The starting design is a 79-residue minibinder with two helices resting against its target, the phage gp6-like head-tail connector protein from Mitsuokella.

Target: MALSVADIKLYLRIDNDVEDAMLQRLLAQADAYLAGAVDDFTLHCNTESFDKQADIVRAAIVAEMYNNRDCQEEKHQAFPYFIRSAIAQLQYSADDIDAEGSGGA

Starting design: NNDDNEGPSDGGFRPRQSRQIFAKMDLARAKSYEISRLEKKLAAGEGDAAETRRQIADLKSEMDSLVYQYFSIAREGAN

Structure prediction before any mutation:
């Protein structure tokens, strides 16, 4: 994962370090969510093209959790449709990699 | 890692590709929130339900196209 808190702050237009520990926690949480949502996510992240695609989704998830952190609602609700669509694209990328792996299973 | 060739970007996104990706992601996000607003409208029984469902379907199609587009940019940049 090449995505950093600094990249997330640039995307979110945050100009200070006050929330860095929270952003790091949200990034770890986004990564853990994808590990549960995409088949063999951690293994596929060893493929550079997949990991770069995953970084886009990690950034989107962190931005959503950050933008909604002050809302009265918790992160119990389903992610917005654009994130779910992005997770589906990650699953398609993972399936493509598995299909290229010779099908020895 | 291998990202030292790009200007100030040390965070895993190439600068010009990152701007294109984030712009499309922001558009997809905006459509996603409009979908959610229209779904609340349906749940409230407001307006024409058939028309509101049609608007949601159109927005989902547009949003999915935008998501596919910014993923395609990321895949091409990696290959």
């Amino acid at each position: 994962m090449a995505l950093s808190v600094a990249d997330i702050k640039l995307y979110l237009r945050i100009d200070n370090d006050v929330e860095d520990a929270m952003l790091q926690r949200l990034l770890a949480q986004a990564d853990a969510y994808l590990a549960g949502a995409v088949d063999d996510f951690t293994l596929h992240c060893n493929t550079e093209s997949f990991d770069k695609q995953a970084d886009i989704v990690r950034a989107a998830i962190v931005a959503e959790m950050y933008n909604n952190r002050d809302c009265q609602e918790e992160k119990h609700q389903a992610f917005p449709y654009f994130i779910r669509s992005a997770i589906a694209q990650l699953q398609y990328s993972a399936d493509d990699i598995d299909a290229e792996g010779s099908g020895g299973a | 890692n291998n990202d030292d060739n790009e200007g100030p970007s040390d965070g895993g996104f190439r600068p010009r590709q990152s701007r294109q990706i984030f712009a499309k992601m922001d558009l997809a996000r905006a459509k996603s929130y409009e979908i959610s607003r229209l779904e609340k409208k349906l749940a409230a029984g407001e307006g024409d339900a058939a028309e509101t469902r049609r608007q949601i379907a159109d927005l989902k199609s547009e949003m999915d196209s935008l998501v596919y587009q910014y993923f395609s940019i990321a895949r091409e940049g990696a290959n």

The binder's first helix lies across target Y11 and E64, its second meets target Q53, A86 and Q89, and both reach target I56, Y81 and F82. Every structure and effect described here is computed, not measured.

Would F to V at position 13 with A to E at position 78 be worth keeping? No, predicted binding declines. Originally, binder F13 rests on target I56, and A78, ending the second helix, meets target S49. The mutant cannot be placed reliably, so its contacts offer no explanation.

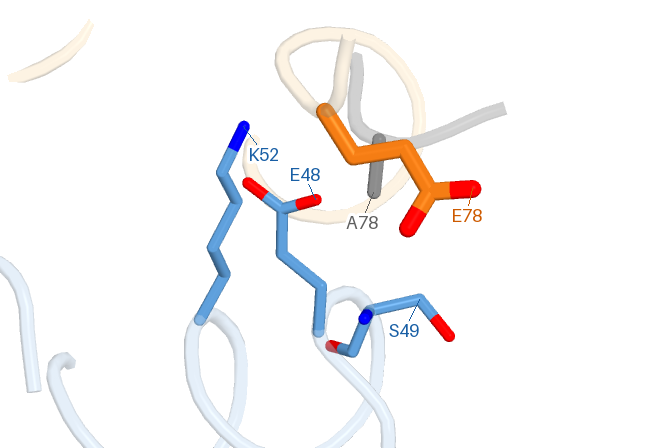
A to E at position 78 is shown with the old side chain gray, the new one orange, and target E48, S49 and K52 blue. Each close-up shows one of several predicted models, with close polar atoms joined by dashes; some don't hold up in repeat predictions, and the text doesn't count them.

Do G to A at position 11 and S to G at position 32 weaken the binder? Yes, it is predicted to be weaker. Binder G11, in the loop, only grazes target A2, while S32 hydrogen-bonds to the backbone of target Y81 and F82. Losing that side chain may leave a gap, though the mutant's placement is uncertain.

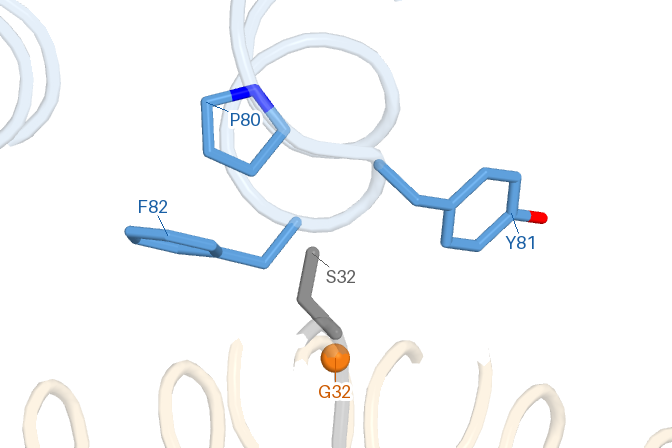
S to G at position 32 is shown with target P80, Y81 and F82.

Is binding better or worse with M to V at position 63 and Y to R at position 68? Far better, by prediction. In the second helix, V63 touches target Y81 and F82 as methionine did, and position 68 still only brushes target Q89. Binder S32 trades its backbone bond to target Y81 for close contact with P80 and Y81. The smaller valine may let the helices settle, but neither mutation is tested alone. Both carry forward in the best design so far.

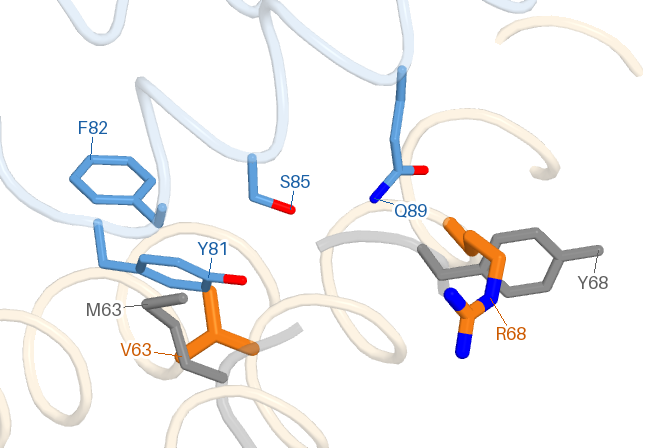
M to V at position 63 and Y to R at position 68 appear with target Y81, F82, S85 and Q89.

Is G to H at position 11 with D to T at position 64 bad news? Yes, modelled binding suffers. Binder H11 finds no stable partner. D64 hydrogen-bonds to target Y81, S85 and, through backbone, Q89, whereas threonine keeps only the Y81 bond, which may explain the decline.

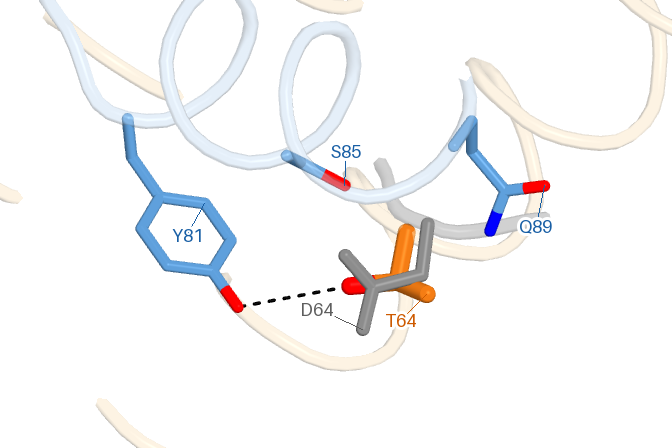
D to T at position 64 appears with target Y81, S85 and Q89.

How does D to W at position 3 with I to M at position 35 rate: better, worse or tied? A predicted tie. Previously unengaged, loop position 3 now reaches target L3, D7 and I56, while position 35 stays on target Y81. Added contact need not bring a gain.

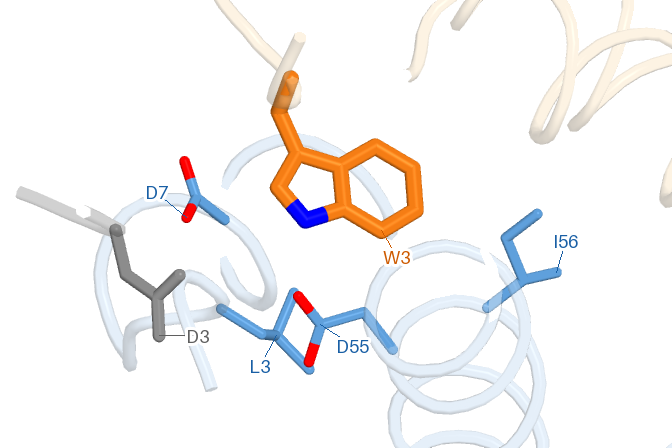
D to W at position 3 appears with target L3, D7, D55 and I56, the old binder overlaid on the new pose.

Would E to Q at position 6 with R to G at position 29 be worth adopting? No, computed binding falls. Binder position 6 loses a glancing contact with target E48. In the first helix, R29 lies against target F82, which glycine hardly reaches, plausibly leaving that ring less covered.

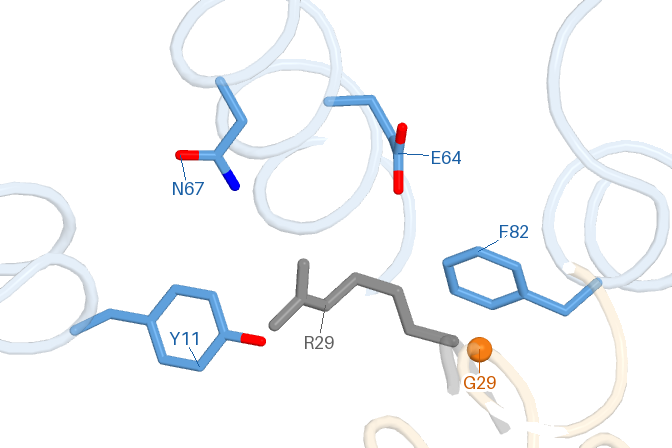
R to G at position 29 appears with target Y11, E64, N67 and F82.

Do D to F at position 10 and G to A at position 77 make a weaker binder? No, the prediction is a stronger one. Binder D10 has no lasting contact, but F10 nestles against target L3, D7 and A59. A77 meets target K52 more fully than glycine. The ring may anchor the loop, and alanine may steady the helix. Both mutations join the best design so far.

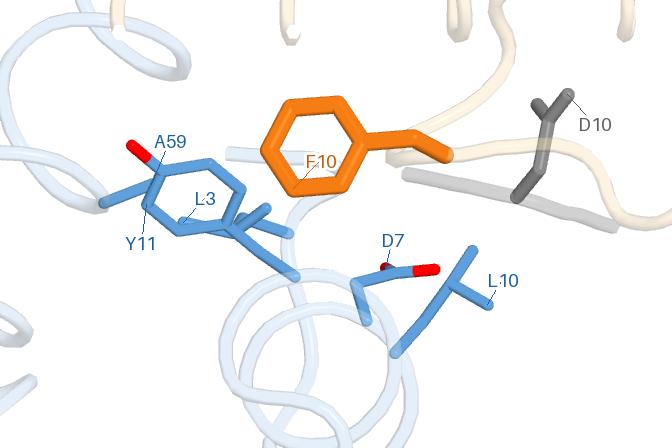
D to F at position 10 appears with target L3, D7, L10, Y11 and A59.

Does the mutant with K to H at position 60 and R to F at position 75 bind better or worse than the best design so far? Neither, it is predicted to be about the same. Binder position 60 stays against target Y81, while position 75 exchanges a hydrogen bond to target Q53 for contact with S49.

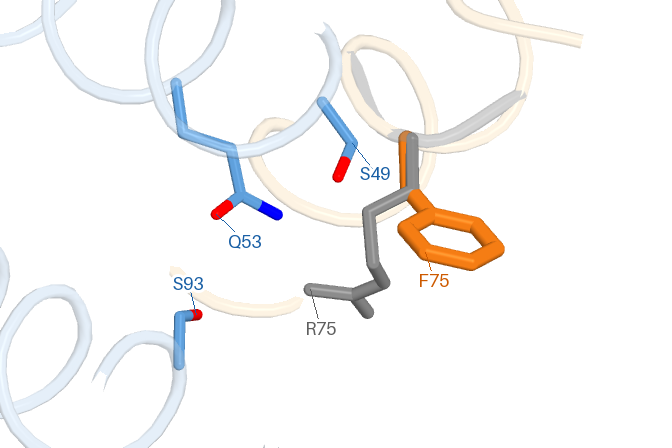
R to F at position 75 appears with target S49, Q53 and S93.

Is F to I at position 71 with A to S at position 77 bad news? No, the prediction is neutral. Of F71's target partners, isoleucine keeps Q53 and Q89 but loses V57, A86 and L90. Binder S77 hydrogen-bonds to target K52, which alanine simply touches. Either that compensates or the ring matters little.

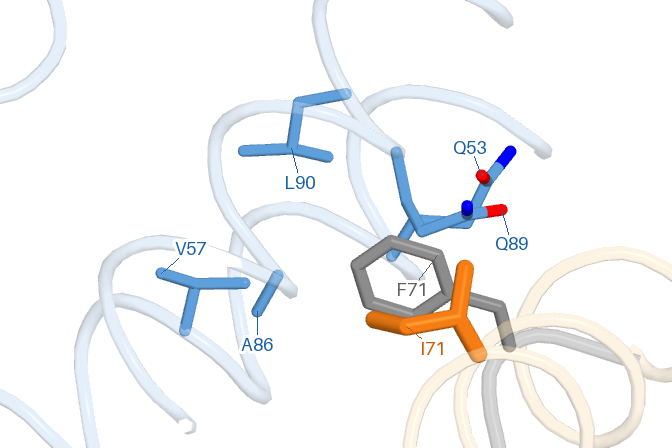
F to I at position 71 appears with target Q53, V57, A86, Q89 and L90.

Is M to W at position 25 with Y to F at position 70 better, worse or tied? Tied, as modelled. Binder W25 retains target Y11, A60 and F82, swapping I56 for A59. F70 still meets target I56, suggesting that the tyrosine hydroxyl is dispensable.

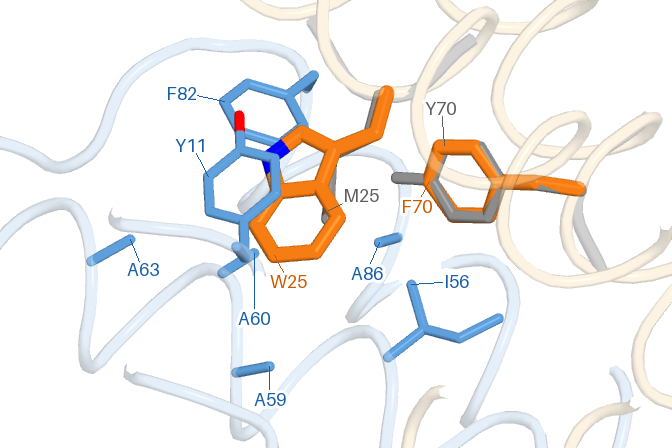
M to W at position 25 and Y to F at position 70 appear with target Y11, I56, A59, A60 and F82.

Would G to D at position 11 with F to D at position 71 be worth keeping? Not especially, as predicted binding barely changes. Binder D11 adds a salt bridge to target K52 but approaches the like charges of D7 and D55. D71 retains only target Q53 from the ring's broad patch. Gains and losses may cancel.

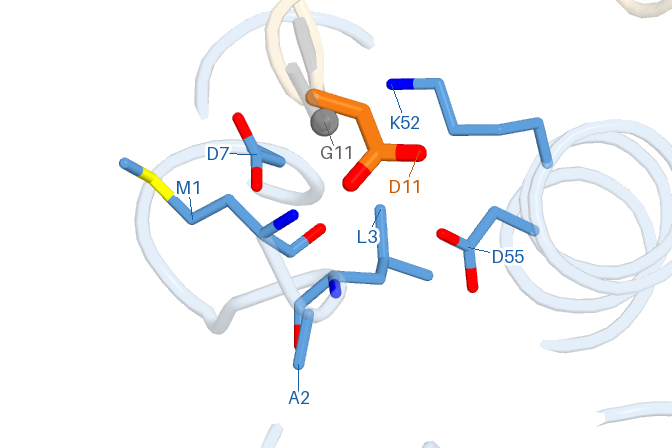
G to D at position 11 appears with target L3, D7, K52 and D55.

Do F to I at position 22 and V to I at position 67 weaken binding? No, computed binding is essentially unchanged. Binder position 22 keeps target Y11 but loses L10, while position 67 adds target F82 and S85 to A86 and Q89. Both remain hydrophobic, which may explain the tolerance.

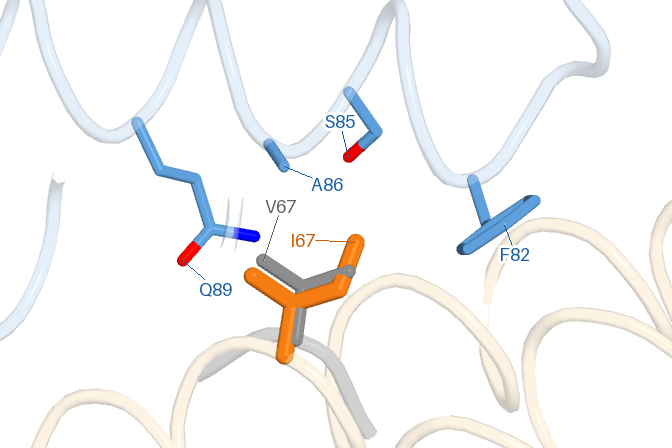
V to I at position 67 appears with target F82, S85, A86 and Q89.

With R to W at position 29 and Y to R at position 70, is binding better or worse? Worse, the prediction drops. Binder W29 spreads onto target A63, E64, P80 and I83, but the hydrogen bonds from binder R29 and D26 to target Y11 disappear. R70 puts a charge against hydrophobic target I56 and F82. Either change could be responsible.

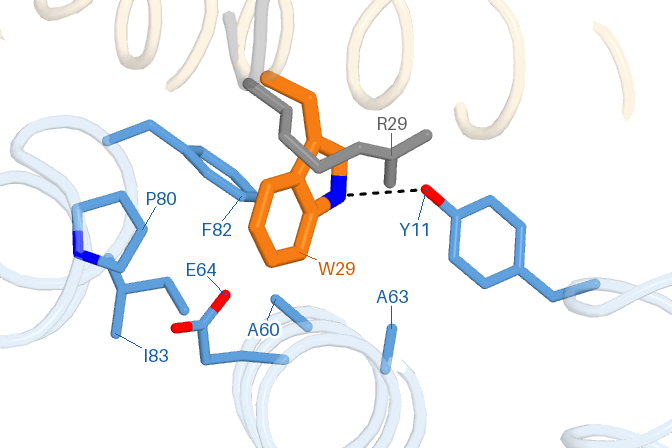
R to W at position 29 appears with target Y11, A63, E64, P80, F82 and I83.

Does D to E at position 26 with S to F at position 32 spell trouble? No, expected binding holds about level. Binder E26 preserves the hydrogen bond to target Y11. F32 loses serine's bond to the target backbone but still covers P80, Y81 and F82, perhaps making up the difference.

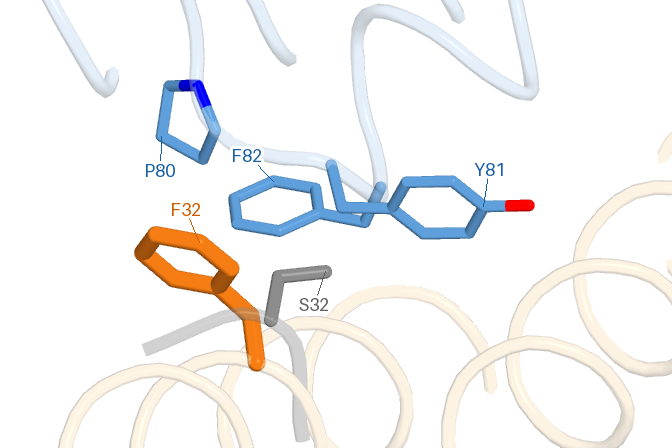
S to F at position 32 appears with target P80, Y81 and F82.

Is M to Q at position 25 with V to L at position 63 a gain, a loss or a tie? A predicted loss. Binder Q25 hydrogen-bonds to target Y11 but gives up I56 and A60, suggesting that a polar group suits this patch poorly. L63 keeps target Y81 and F82, though its extra bulk may also matter.

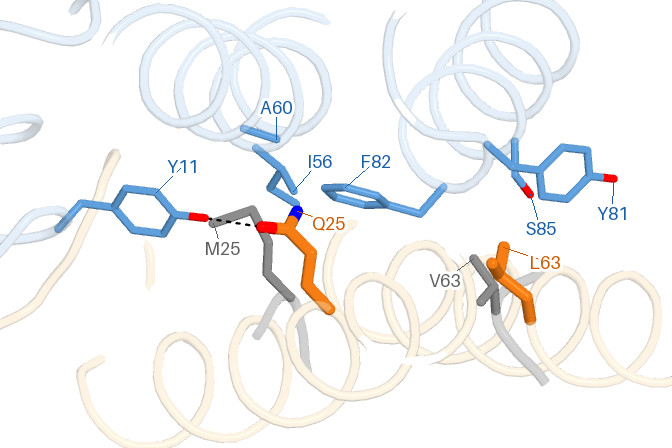
M to Q at position 25 and V to L at position 63 appear with target Y11, I56, A60, Y81 and F82.

Would S to T at position 9 with Y to L at position 70 be worth adopting? Not particularly, since modelled binding hardly moves. Loop position 9 still skims target D7 and L10. Binder L70 keeps target I56 and adds F82, so an aromatic ring seems unnecessary here.

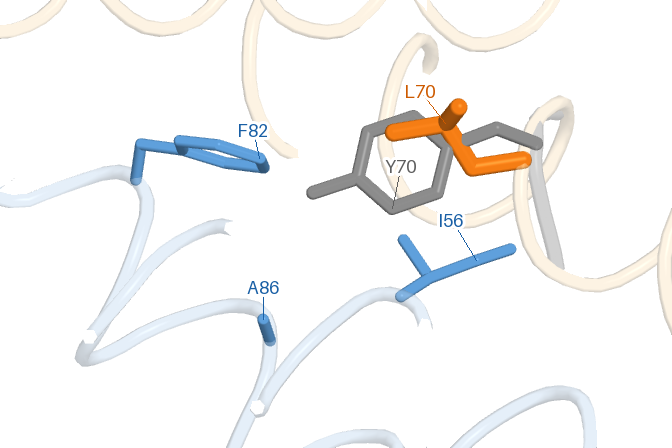
Y to L at position 70 appears with target I56, F82 and A86.

The best design overall, predicted to bind far better than the start, combines D to F at position 10, M to V at position 63, Y to R at position 68 and G to A at position 77.

Final design: NNDDNEGPSFGGFRPRQSRQIFAKMDLARAKSYEISRLEKKLAAGEGDAAETRRQIADLKSEVDSLVRQYFSIAREAAN

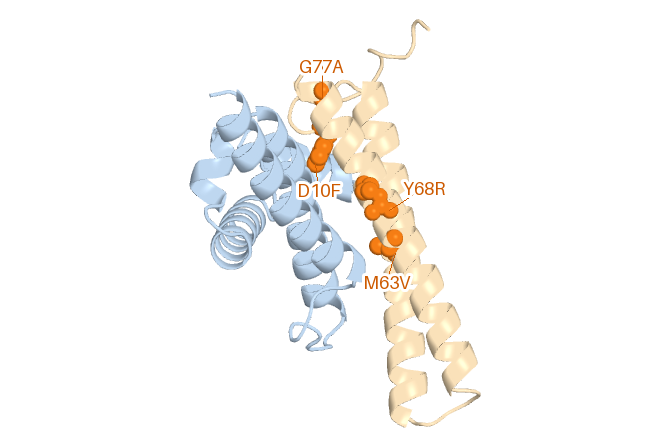
The whole final complex shows the target in pale blue, the binder in pale orange, and side chains that differ from the start as orange spheres.

The predictions favor a binder that covers target Y81 and F82 and the hydrophobic surface around I56 and A60, although paired mutations make each preference an inference. On the binder, that suggests compact valine at position 63 (alongside R68), methionine or tryptophan at 25, and an uncharged, largely hydrophobic side chain at 70. F10 against target L3 and A59 is favored together with A77 against target K52. The hydrogen bonds from binder D64 to target Y81 and S85, and from binder R29 and an acidic residue at 26 to target Y11, look worth preserving, while binder position 71 appears tolerant despite its broad contact. The predictions argue against glycine at binder position 29 or 32, tryptophan at 29, glutamine at 25, threonine at 64 and arginine at 70, and against pairing V13 with E78.